The target was a TadE/TadG family type IV pilus assembly protein from Polymorphobacter sp.

Target sequence: MRRDRGGSAAVEMALLLPLMSMMICGTMQYGVLMFTYNSMLNTARNGARALAVGSASESDVVTTAKANLPGWVAAADWTITPEDTTTTGTNQVVTEISVKSEKATILPLIPMPETLDVRVVMLKEA

Starting minibinder sequence: SKKIAIKVYKAHKKVLKKIEKQLQKKLDIAKKNKKKGKKNTDDDIKFIESFKKALKLLESLTDSLMIKILS

Structure prediction before any mutation:
């Protein structure tokens, strides 16, 4: 036999709301993560393309990348490594962007790799 | 029981406060970047502010339920 329903209803609401609230926050955190990763990928792709066509220098790629990457991350926390070299025997350009996951996230509730990394390789146009 | 419900809501409120503190740090970074002339930071600021508003709503709901539990 169960006790009065008034107390039981309050306990049920007390458990449900934090669970739903944490699920909402978790979903938002994944959205932020996916946005950040897509921004990193698009920025790296644009940087590699600019190097491949010869329209930008390596330093220009770094400056442009920092201007377009998410604004809630300090510019110094991005590691941006453009590479345009013919000395390696390959005709390719690379743009790599890296950030510590703790710098890019809002919530530490979701297991994440230590760094977020993207690397885009393109063939240099002749 | 009522005692358990109070403990759950207090713990939940602490978590929401930690998240809000983290959001404020990110907002401060975005505003600093805006002052340094970074382009397209207005959308980033608006995004963080909307998230913060949602958290304040969740805190308000938590407080309202706690008051009902204590009465």

All structures and binding effects described here came from computation rather than measurement.

The first mutant carried H12D, in helix 1 of the binder, where histidine packed against the target's P18 and hydrogen-bonded to its S21. The substitution was predicted to boost binding, and the mutant became the best design so far. Aspartate kept the hydrogen bond to S21, though it did not pack against P18 in this structure. A short side chain ending in a good hydrogen-bond acceptor may have suited the serine hydroxyl better than the bulkier ring.

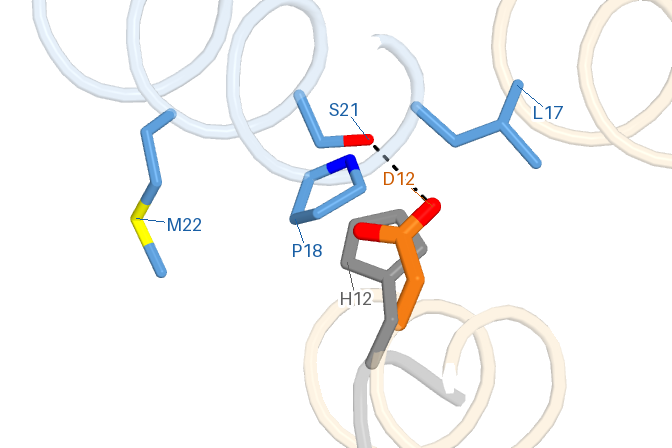
H12D beside target P18 and S21, with the old side chain in gray, the new one in orange and target residues in blue. Each close-up shows one of several predicted models, with close polar atoms joined by dashes; a bond that most other predictions lack is treated as absent in the text.

In binder helix 2, F47M replaced a phenylalanine that lay against target V32, F35 and W72. Predicted binding was about the same, and the substitution was not kept. Methionine retained only the contact with W72, while binder K26 and F51 picked up target I106. A flexible hydrophobic side chain was apparently an adequate substitute for the ring.

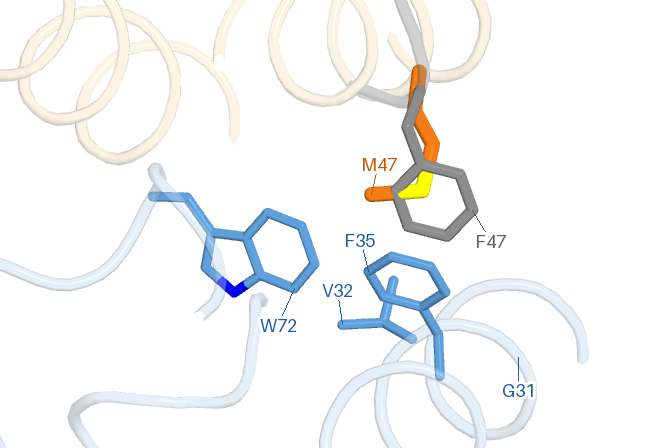
F47M with target V32, F35 and W72.

The next mutant combined K26F and I29G in helix 1. The lysine had packed against target W72 and hydrogen-bonded to the backbone of K103, and the isoleucine had touched W72 and V73. By the model, this mutant was more likely to bind, so both substitutions were carried forward. F26 spanned target W72, K103, A104 and I106, whereas G29 only grazed G71 and W72. Broader nonpolar packing was a plausible reason for the gain, but this comparison could not divide the credit between the two substitutions.

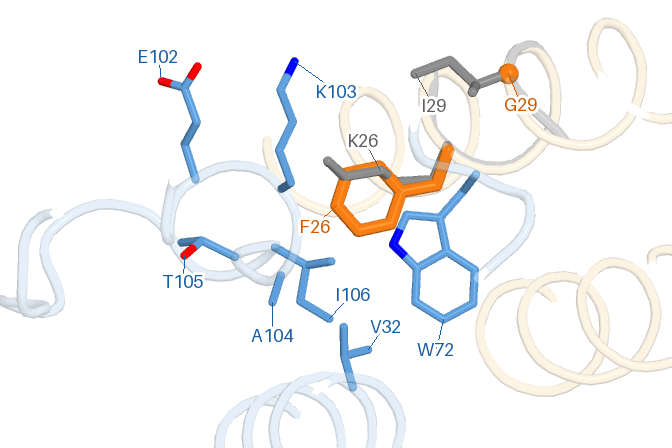
K26F and I29G, with target W72, K103, A104 and I106.

F26L then put leucine in place of the binder's new ring between target W72, K103, A104 and I106. The mutant was predicted to bind worse, and F26 stayed. Leucine still reached W72 and I106 but lost K103 and A104. Hydrophobic character alone seemed insufficient here, probably because the smaller, branched side chain could not cover the same surface.

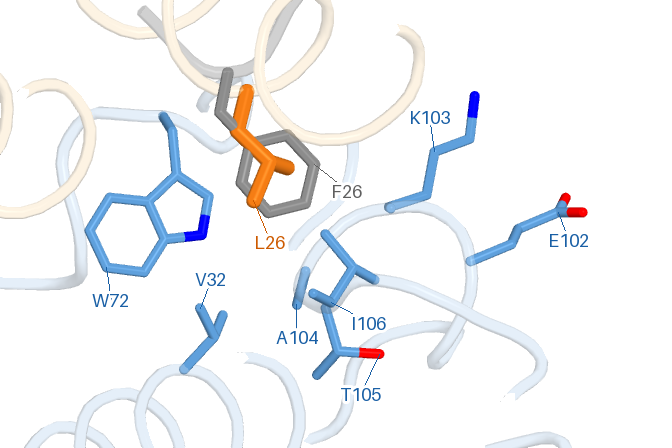
F26L with target W72, K103, A104 and I106.

In the loop between the binder's helices, N40V replaced an asparagine that hydrogen-bonded to target N68. The result was a large predicted loss, and the mutant was dropped. Valine rested against target G71 instead, and distant contacts made by binder S1, I4 and Y9 disappeared. Valine has no polar group with which to replace the hydrogen bond, and its branching may also have disfavored the loop's conformation.

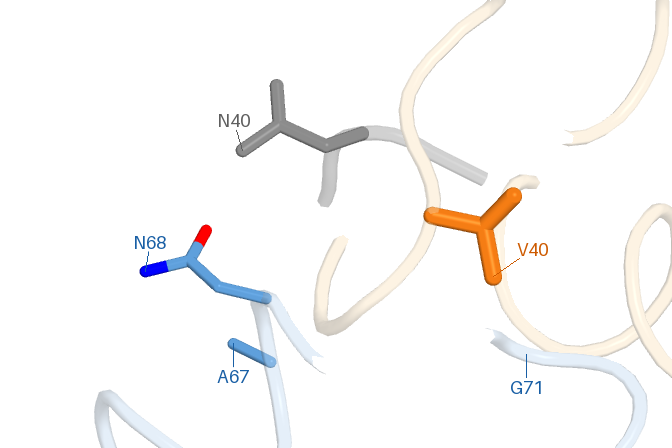
N40V with target A67, N68 and G71.

F47S placed serine at the helix 2 position where phenylalanine met target V32, F35 and W72. This was expected to reduce affinity sharply, and it was not kept. No reliable bound arrangement emerged, so the new contacts could not be read. Since methionine had been tolerated, the likely problem was putting a small polar group where the target called for nonpolar bulk.

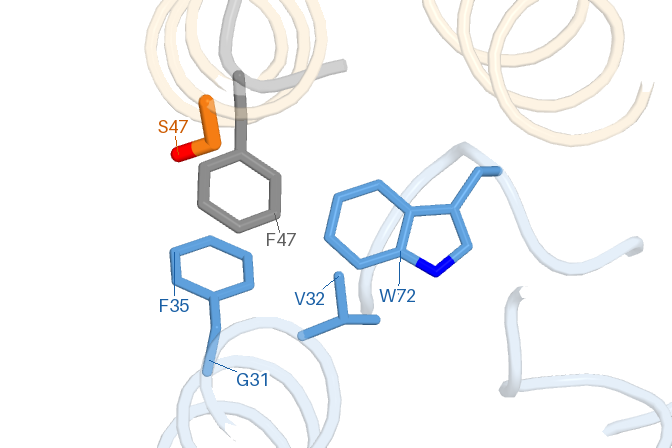
F47S with target V32, F35 and W72.

Nearby in helix 2, D44W replaced an aspartate that packed against target F35, P70, G71 and W72 and hydrogen-bonded to the backbone of G71. The model made this mutant far less likely to bind, and D44 was retained. The binder could not be placed on the target with confidence. Although aromatic neighbors might seem to invite tryptophan, its large ring probably crowded the site and could not reproduce the carboxylate's hydrogen bond.

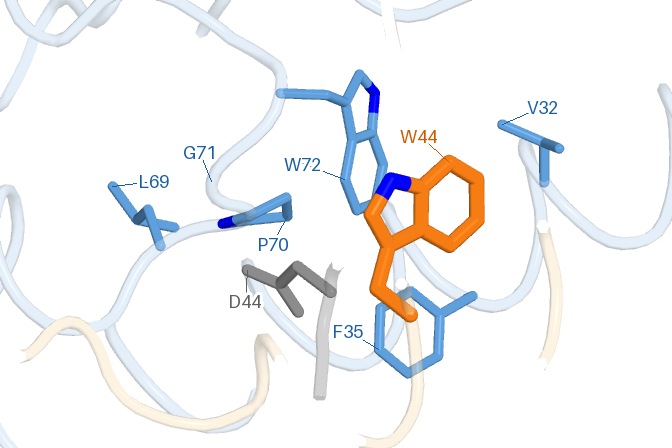
D44W with target F35, P70, G71 and W72.

A30L enlarged a helix 1 residue whose methyl group touched target W72. The substitution was predicted to diminish binding and was set aside. Leucine contacted both G71 and W72, while binder K38 traded its hydrogen bond to the backbone of target L69 for one to that of K66. The added bulk may have nudged the binder out of its preferred fit against the target loop.

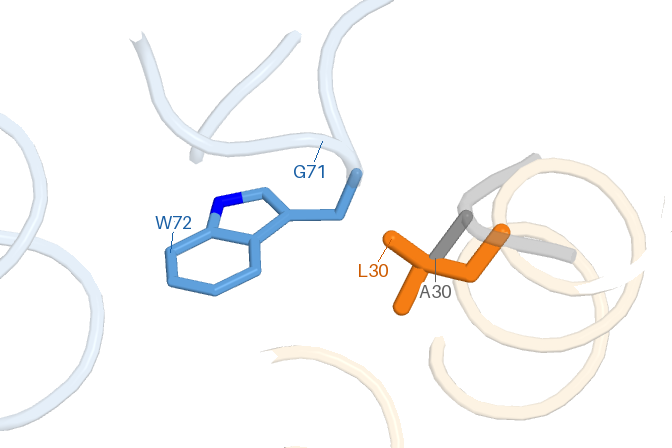
A30L with target G71 and W72.

F47W and L61A were made together in helix 2, where the phenylalanine packed against target V32, F35 and W72 and the leucine against M20. This mutant was predicted to bind much worse, and neither substitution was kept. W47 held on to V32 and W72 but lost F35, and A61 made no consistent contact with the target. Contacts near the binder's N-terminus also vanished. An oversized ring, the loss of packing on M20, or both could have been responsible.

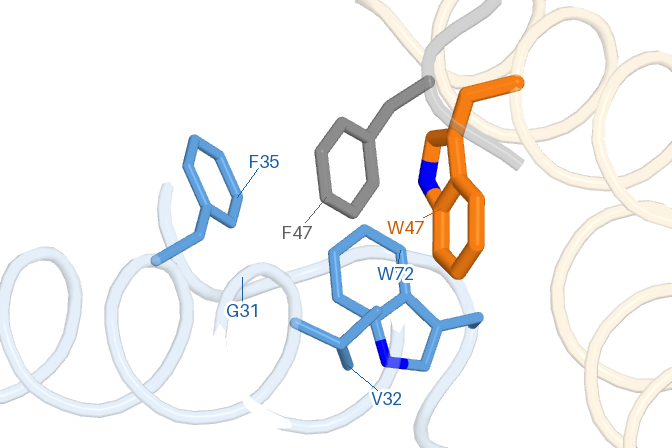
F47W with target V32, F35 and W72.

I19V shortened a helix 1 side chain that sat against target C25, I106 and L107. It was expected to enhance affinity, and the mutant became the best design so far. Valine touched the same target residues, so the contacts did not explain the gain. The slightly smaller side chain may simply have fitted this nonpolar site more comfortably.

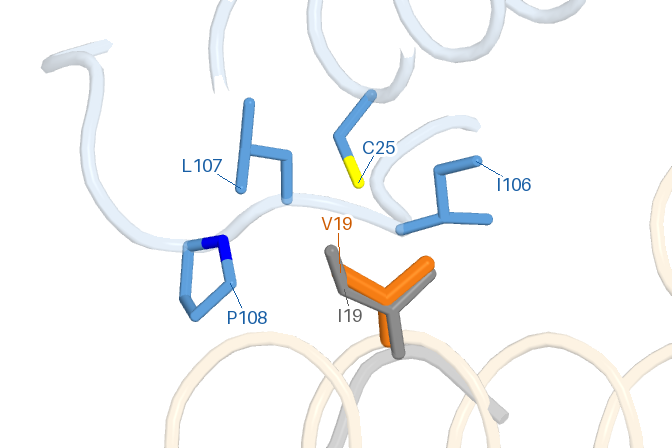
I19V with target C25, I106 and L107.

F26K restored the binder's original lysine in place of the ring that spanned target W72, K103, A104 and I106, leaving G29 as it was. A large predicted loss followed, and F26 remained. Lysine packed against W72 and I106 and hydrogen-bonded to the backbones of K103 and T105, but no longer packed against K103 or A104. Binder Q22 also lost its hydrogen bond to target T105. This single substitution isolated the value of F26 and, together with F26L, suggested that the broad ring suited the site better than either an aliphatic group or added hydrogen bonds.

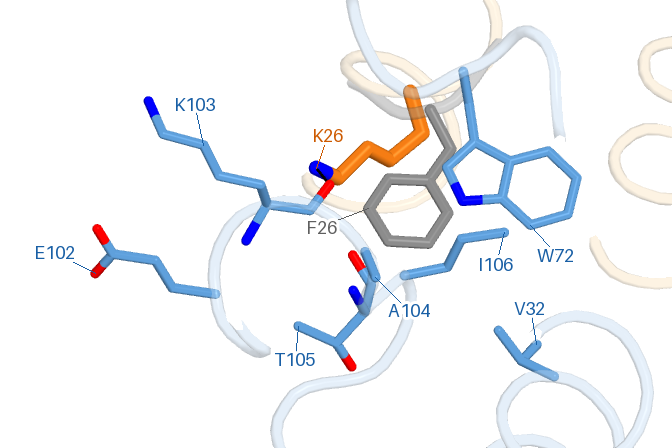
F26K with target W72, K103, T105 and I106.

F51Y added a hydroxyl to a helix 2 ring that packed against target M28 and V32. The mutant was about as likely to bind, by the model, and was not adopted. Tyrosine kept the same partners and formed no hydrogen bond with the target. The ring apparently did the work, with the hydroxyl accommodated but unused.

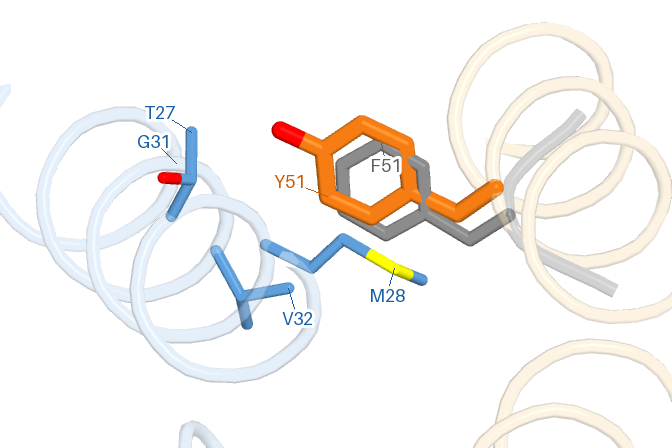
F51Y with target M28 and V32.

Toward the end of binder helix 1, N33H replaced an asparagine that hydrogen-bonded to the backbones of target G71 and V73. No clear change in affinity was expected, so N33 stayed. Histidine bonded instead to the backbones of K66, A67 and L69 and packed against A67 and G71. One set of interactions seemed to have been exchanged for another of similar worth.

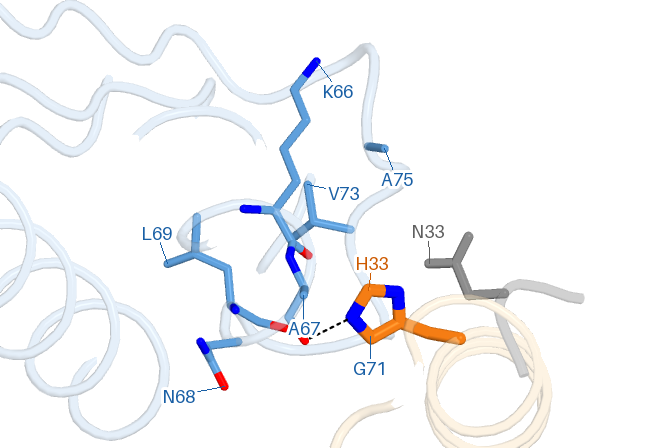
N33H with target K66, A67, L69, G71 and V73.

A30S introduced a small polar group where the binder's alanine touched target W72. There was neither a predicted gain nor a predicted loss, and alanine was retained. Serine packed against G71 and hydrogen-bonded to the backbone of W72, while binder V19 lost contact with target I106 and L107. Set beside A30L, this suggested that small size mattered more than polarity at position 30.

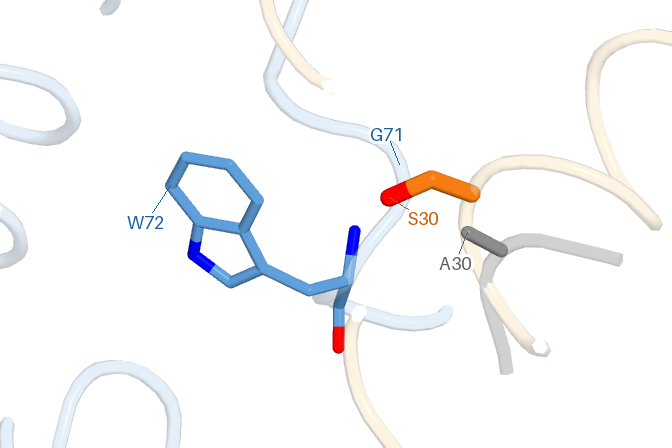
A30S with target G71 and W72.

In the binder's loop, K38P replaced a lysine that hydrogen-bonded to the backbones of target A67 and L69 and packed against A67 and G71. The mutant was predicted to bind about as well, and the best design so far stood. Proline kept only the packing against A67, while binder A30 and N33 now packed against G71. The lysine's hydrogen bonds were apparently dispensable, perhaps because bonds made by a flexible side chain compete with water.

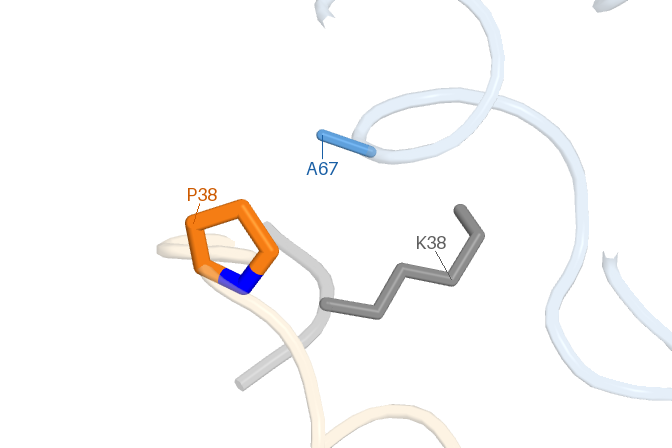
K38P with target A67, shown with the old binder laid onto the new pose.

N33V put a nonpolar side chain in place of the binder asparagine that bonded to the backbones of target G71 and V73. Predicted binding was essentially unchanged, and the substitution was not carried forward. Valine made only a glancing contact with G71. Because histidine and valine were both tolerated, the hydrogen bonds at position 33 probably contributed little overall.

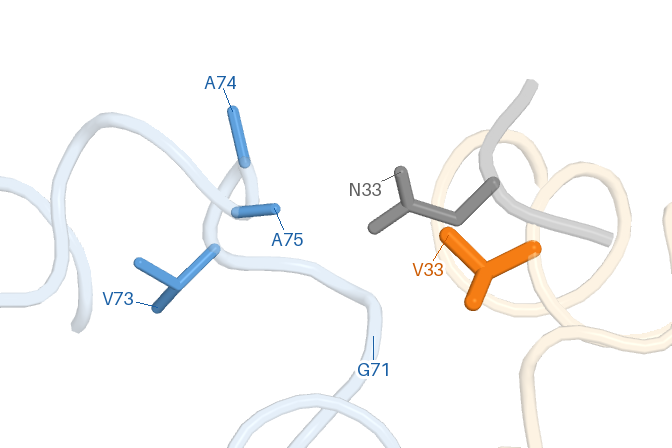
N33V with target G71 and V73.

D12E lengthened the helix 1 aspartate, which in the best design so far packed against target L17 and P18 and hydrogen-bonded to S21. The substitution was expected to reduce affinity, and D12 was kept. Glutamate still bonded to S21 and packed against P18 and S21, but it lost L17, and binder I4 and V19 lost target V11 and C25, respectively. Since the charge was unchanged, the extra length probably made the fit less favorable.

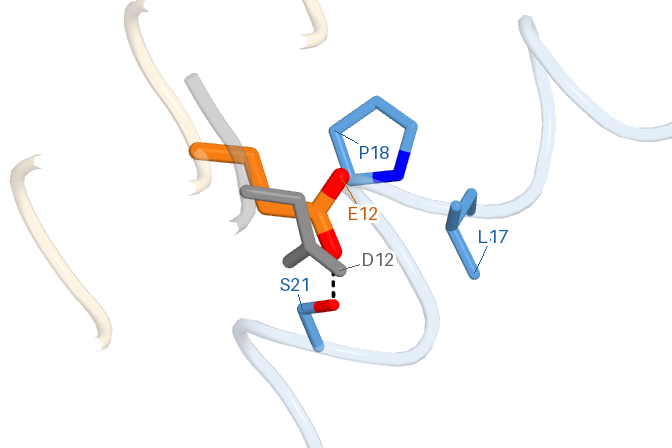
D12E with target L17, P18 and S21.

The best design overall carried H12D, I19V, K26F and I29G. It was predicted to bind far better than the starting design, and its interface was modelled with confidence.

Final sequence: SKKIAIKVYKADKKVLKKVEKQLQKFLDGAKKNKKKGKKNTDDDIKFIESFKKALKLLESLTDSLMIKILS

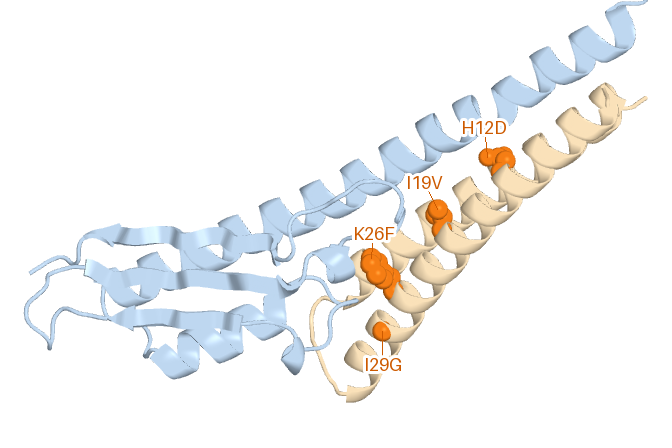
The final complex, with the target in pale blue, the binder in pale orange and the side chains that differ from the start as orange spheres.

The predictions favored a binder that enclosed target W72 and covered the nonpolar surfaces beside it. At binder position 26, phenylalanine bridged W72 and the K103 to I106 segment better than leucine or lysine. Position 47 called for a sizable hydrophobic side chain, phenylalanine or methionine, against W72. Position 51 accepted either phenylalanine or tyrosine against target M28 and V32.

Elsewhere the predictions favored compact side chains: valine at binder position 19 against target C25, I106 and L107, and alanine or serine at position 30 beside W72. Glycine at position 29 was never tested alone. The polar residues worth keeping were binder D12, bonded to target S21, N40, bonded to N68, and D44, bonded to the backbone of G71, whereas positions 33 and 38 tolerated the loss of their hydrogen bonds.

The predictions argued against extra bulk at binder positions 12, 30 and 44, valine at position 40, serine at position 47, and the pairing of F47W with L61A. All the hydrogen bonds or contacts a side chain could add seemed to matter less than whether its size and shape fitted the site.